The target was a DUF2591 domain-containing protein from Cupriavidus, possibly a single domain of a longer chain. The site lay mainly on a loop running from Pro66 to Val72 and a strand carrying Gln81, Leu83 and Asp84, with Ser4, Glu5, Asp7, Ala85, Val89 and Arg93 nearby.

Target sequence: MKVSEIDGPLLDYWAAKAEWGDAKIVDGDVLGGAGSDWVGRPFSPTTLWAQAGPLIEKERIKLLPPEADRLVWLAEVGQAQGLDASPLVAAMRAFVAAKFGEEVPAE

The starting design was a 76-residue minibinder that faced this site with its fourth and fifth helices.

Starting sequence: GVEALRKEIEKIYNNEEIIRDPKKFASKMAAIAKEVIPLKKEEKPEIYKELRKLIDKLDRADIKAVVAVEEKLRKQ

Every structure and binding effect described here was predicted by computation, not measured. All substitutions were in the binder, and each mutant was made from and compared with the template, meaning the best design up to that point.

## Mutant 1: Glu70 to Gln

The binder's Glu70 lay against the target's Arg70, Val72 and Leu83 and hydrogen-bonded to the backbone of Leu71. With Gln there, the design ranked far worse, and no reliable bound structure emerged. Gln is similar in size and can still hydrogen-bond, so losing the negative charge near Arg70 may have mattered in this template, though the contacts did not settle it.

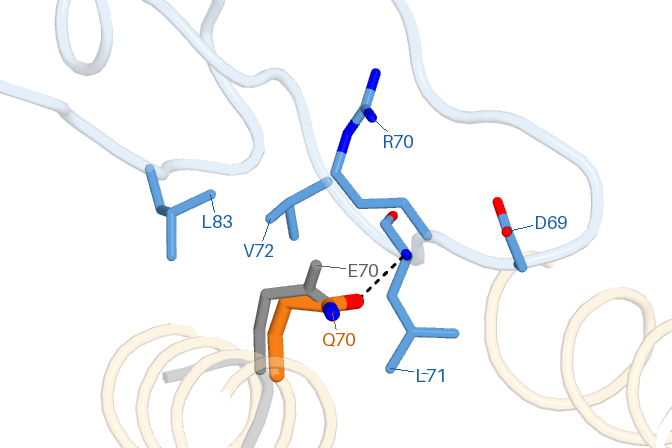
Glu70 to Gln beside the target's Arg70, Leu71, Val72 and Leu83, with the old side chain gray, the new one orange and target residues blue. Here and below, any dashes link polar atoms that lie close in one sampled model; a bond that most other predictions lack is treated as absent in the text.

## Mutant 2: Arg52 to Glu

Arg52, in the binder's fourth helix, hydrogen-bonded to the backbone of the target's Glu67 and Arg70 and touched Leu71. The charge reversal ranked worse. Glu52 made no lasting contact, probably because it is shorter and cannot donate hydrogen bonds to backbone carbonyls.

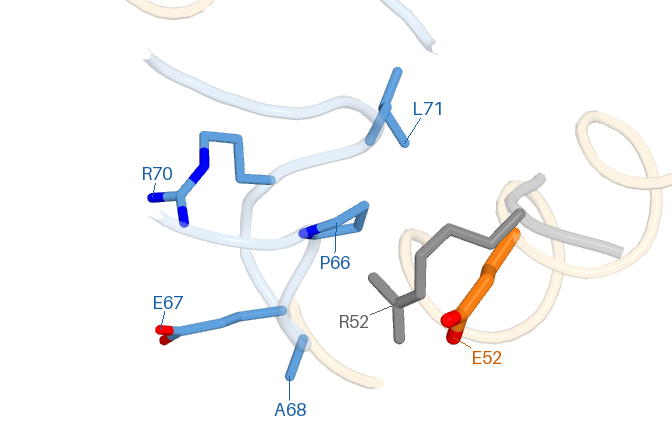
Arg52 to Glu near the target's Glu67, Arg70 and Leu71.

## Mutant 3: Glu71 to Met

In the fifth helix, the binder's Glu71 rested on the target's Leu83. The Met mutant ranked better and became the template. Met71 touched the target's Ser4 instead, and a flexible, uncharged side chain may have been easier to accommodate here than a carboxylate, which prefers water.

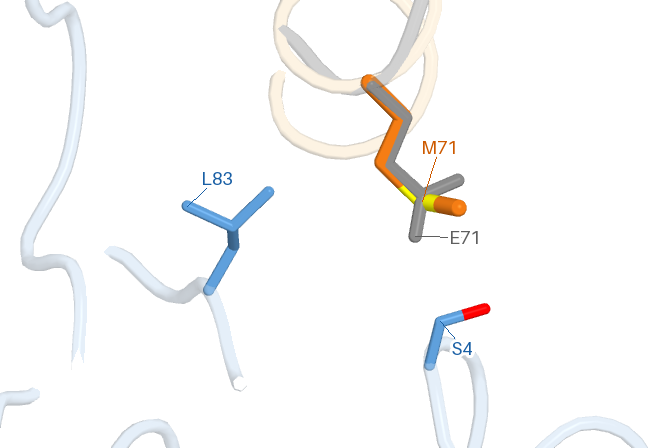
Glu71 to Met with the target's Ser4 and Leu83.

## Mutant 4: Lys72 to Arg

The binder's Lys72 had no regular partner on the target. Swapping it for Arg left the ranking about the same, and the substitution was not kept. Arg72 also stayed clear of the target, although the binder's Arg60 gained some packing against Asp7.

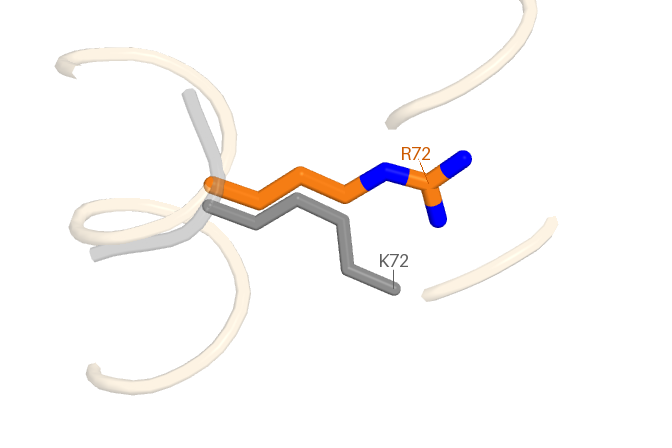
Lys72 to Arg, with no target residue close enough to draw.

## Mutant 5: Ile19 to Leu

Ile19 sat in the binder's second helix, off the interface. The Leu version ranked roughly level with the template, which was retained. Leu19 did not reach the target either, and the loss of a contact between the binder's Arg74 and the target's Leu83 had no evident cost.

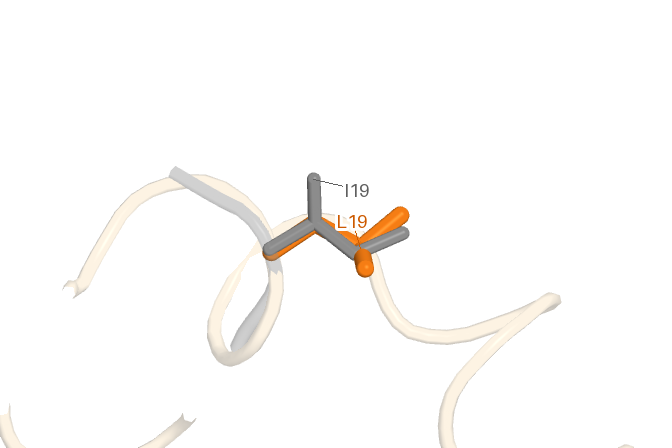
Ile19 to Leu, with no target residue in range.

## Mutant 6: Tyr48 to Leu

The binder's Tyr48 spread across the target loop from Ala68 to Leu71. This mutant ranked far worse, and its position on the target became uncertain. Leu is greasy too, but probably could not cover the same stretch as a broad aromatic ring.

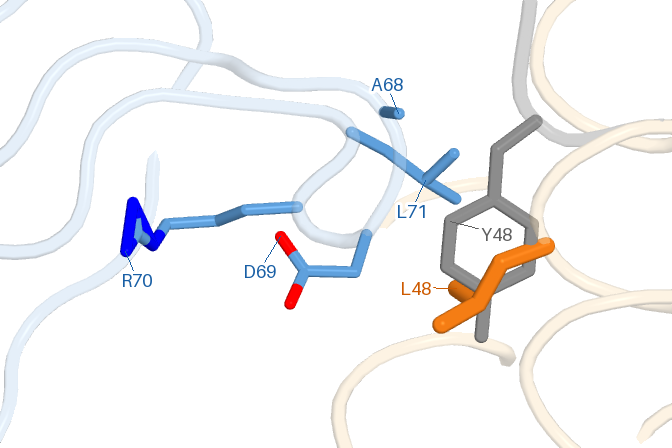
Tyr48 to Leu against the target's Ala68, Asp69, Arg70 and Leu71.

## Mutant 7: Arg60 to Leu

Arg60, in the binder's fifth helix, formed salt bridges with the target's Asp7 and Asp84 while sitting near the like-charged Arg93. Leu ranked far worse, with no dependable binding arrangement. Pairing with the aspartates was apparently worth more than any relief from repulsion by Arg93.

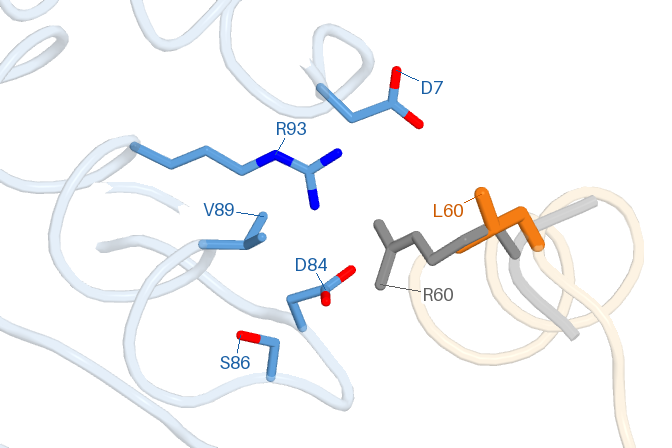
Arg60 to Leu among the target's Asp7, Asp84 and Arg93.

## Mutant 8: Glu50 to Leu

Glu50 belonged to the binder's fourth helix but made no sustained contact with the target. The design carrying Leu ranked far worse and could not be placed with confidence. Interface contacts offered no explanation, though an effect on the binder's own fold was possible.

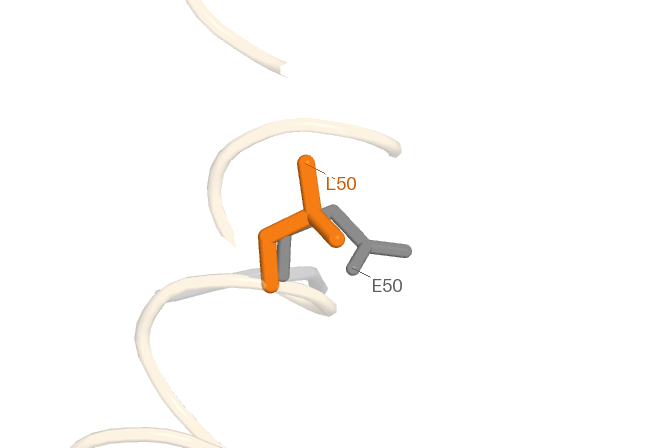
Glu50 to Leu overlaid on the template's pose, with no target residue near enough to show.

## Mutant 9: Leu51 to Arg

The binder's Leu51 met the target's Leu71, as did its neighbours Tyr48, Arg52 and Ile55. Putting Arg there produced a mutant that ranked far worse and had no convincing complex. A long, charged side chain was probably a poor fit for this hydrophobic cluster.

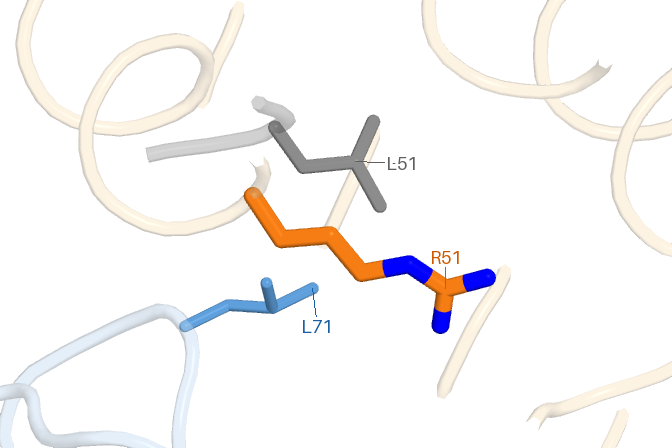
Leu51 to Arg beside the target's Leu71, overlaid on the template's pose.

## Mutant 10: Tyr48 to Trp, Leu51 to Asn, Leu73 to Ile

All three original binder residues bordered the target's Leu71. Tyr48 also covered Ala68 to Arg70, while Leu73 only grazed the target. Together the substitutions ranked far worse, leaving no trustworthy bound structure. Polar Asn in the cluster or the extra bulk of Trp could have been responsible, but no single change could be blamed.

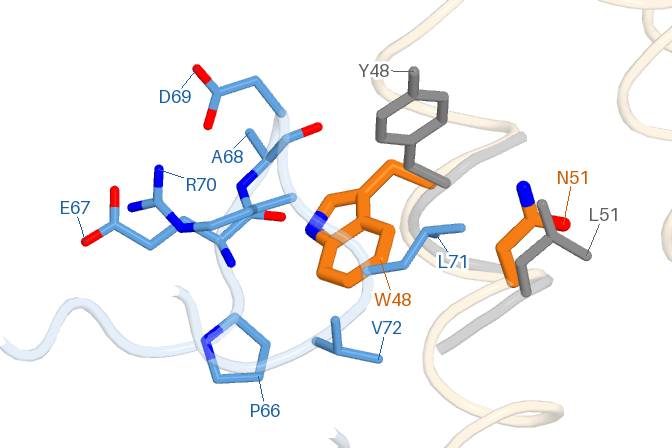
Tyr48 to Trp and Leu51 to Asn along the target's Pro66 to Val72, overlaid on the template's pose.

## Mutant 11: Pro45 to Val, Ile55 to Asp, Met71 to Tyr

In the template, Pro45 brushed the target's Ala68, Ile55 leaned on Leu71 and Met71 touched Ser4. The combination ranked far worse, and its binding geometry was unresolved. Placing a charged Asp beside a leucine was a plausible cause, although the other two substitutions may have contributed.

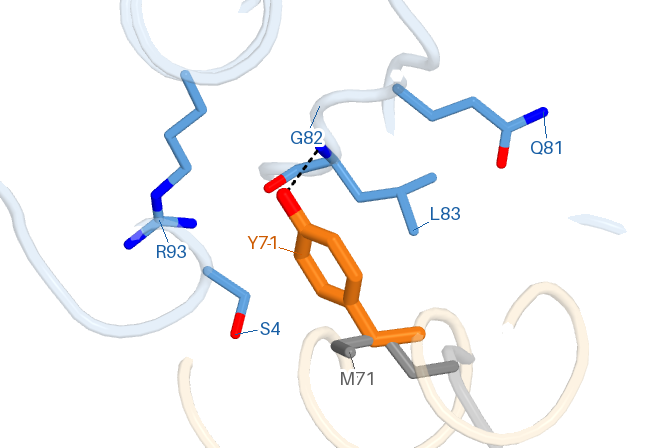
Met71 to Tyr near the target's Ser4, Gln81 and Leu83.

## Mutant 12: Arg74 to Met

The binder's Arg74 hydrogen-bonded to the target's Gln81 and touched Leu83, but lay close to the target's positively charged Arg70. Met ranked better and joined Met71 in the new template. It gave up the hydrogen bond and settled against the target's Leu74 and Leu83. The gain likely came from removing repulsion while offering those leucines a nonpolar partner.

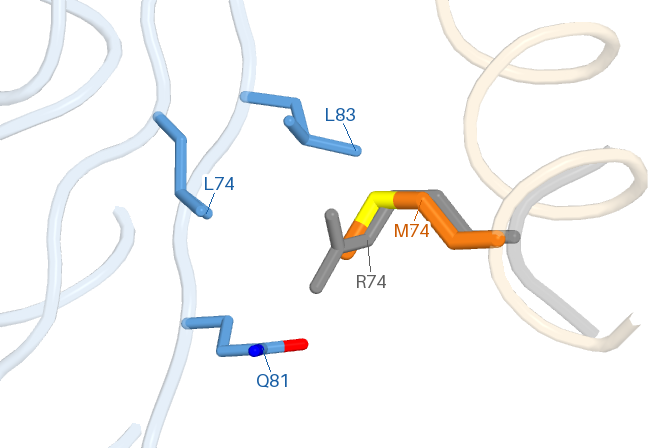
Arg74 to Met with the target's Leu74, Gln81 and Leu83.

## Mutant 13: Lys64 to Ala

The binder's Lys64 lay along the target's Glu5 and formed a salt bridge with it. Trimmed to Ala, the design ranked far worse and lacked a well-defined place on the target. Ala has neither the reach nor the charge to pair with Glu5, which probably explained the drop.

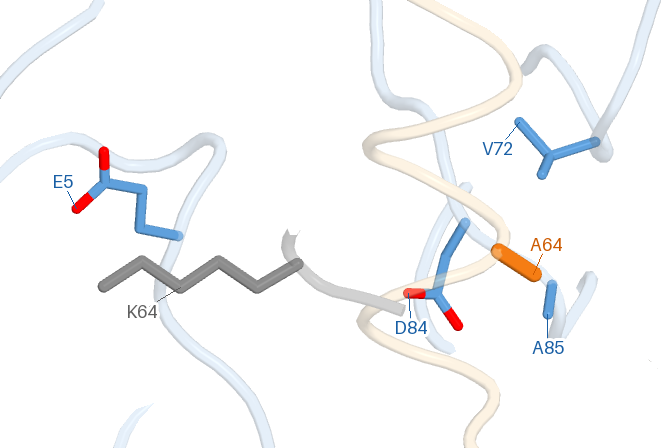
Lys64 to Ala near the target's Glu5, Asp84 and Ala85, overlaid on the template's pose.

## Mutant 14: Glu70 to Gly

In this template, the binder's Glu70 touched the target's Arg70, Leu71, Val72 and Leu83 and still hydrogen-bonded to the Leu71 backbone. The Gly mutant ranked far worse, without a credible bound arrangement. Removing the side chain presumably sacrificed both packing and hydrogen bond, and Gly also tends to loosen helices.

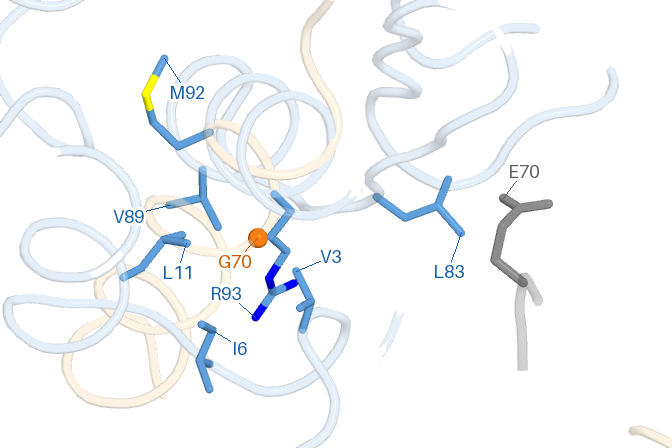
Glu70 to Gly overlaid on the template's pose, with the target's Val3, Ile6, Leu83 and Val89 among the residues drawn.

## Mutant 15: Leu51 to Ile

Leu51 was still in contact with the target's Leu71. Its isomer Ile ranked about the same, so the template stood. Ile51 kept that contact, while the binder's Tyr48 lost touch with Ala68 and Ile55 with Leu71. Set beside the Arg result, this suggested that staying hydrophobic mattered more than exact shape.

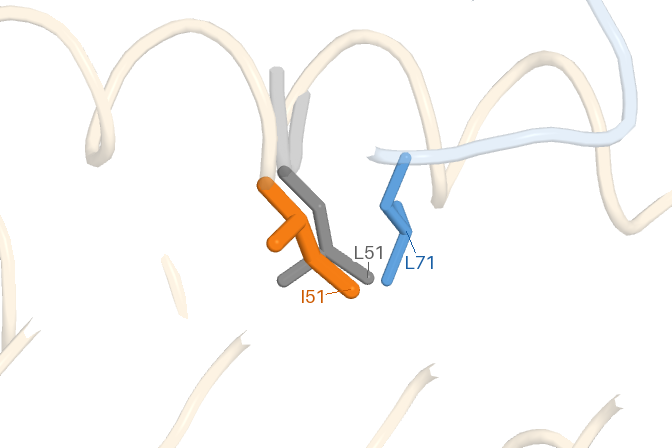
Leu51 to Ile next to the target's Leu71.

## Mutant 16: Leu51 to Ile, Asp56 to Pro, Glu70 to Gln

The binder's Leu51 touched the target's Leu71, Asp56 had no consistent target contact, and Glu70 held its backbone hydrogen bond to Leu71 amid Arg70, Val72 and Leu83. This mutant ranked better, and all three substitutions were carried forward.

Ile51 stayed on Leu71, Pro56 stayed off the target, and Gln70 kept the hydrogen bond and the packing on Arg70, Val72 and Leu83. Elsewhere, Arg60 gained packing on the target's Asp7, while Tyr48 drew away from Ala68 and Arg70, and Ile55 from Leu71.

These contacts did not explain the gain, and no one substitution could take the credit. Gln70 had ranked far worse in the starting design, so a negative charge there was evidently not essential in every setting. Its companions or the two methionines may have made the difference.

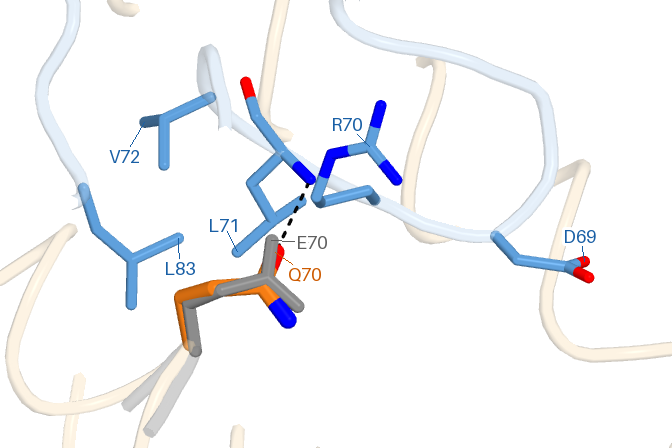
Glu70 to Gln with the target's Asp69, Arg70, Leu71, Val72 and Leu83.

## What the predictions favored

Mutant 16 was the best design overall, ranking far better than the start with a confidently predicted interface. It carried Ile51, Pro56, Gln70, Met71 and Met74.

Final sequence: GVEALRKEIEKIYNNEEIIRDPKKFASKMAAIAKEVIPLKKEEKPEIYKEIRKLIPKLDRADIKAVVAVQMKLMKQ

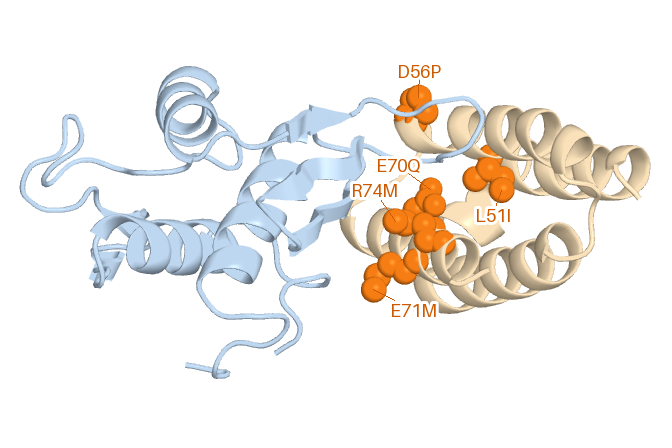
The final complex, with the target pale blue, the binder pale orange and side chains that differ from the start as orange spheres.

Around the target's Leu71, the predictions favored a binder with Tyr at 48, Leu or Ile at 51, and Arg at 52 to hydrogen-bond to the loop backbone. Position 70 called for a side chain able to pack and reach that backbone too, either Glu or, in the final setting, Gln.

Facing the target's acidic residues, they favored long positive side chains: Arg60 for Asp7 and Asp84, and Lys64 for Glu5. Uncharged Met was preferred at binder position 71, by Ser4, and at 74, by Leu83. The binder's Ile63, Val66 and Val67 added hydrophobic contacts but were never varied.

The changes to avoid were Leu in place of Tyr48, a charge at 51, Glu at 52, Gly at 70 and the loss of the positive side chain at 60 or 64. Glu50 to Leu showed that even a position with no steady target contact could be costly to change.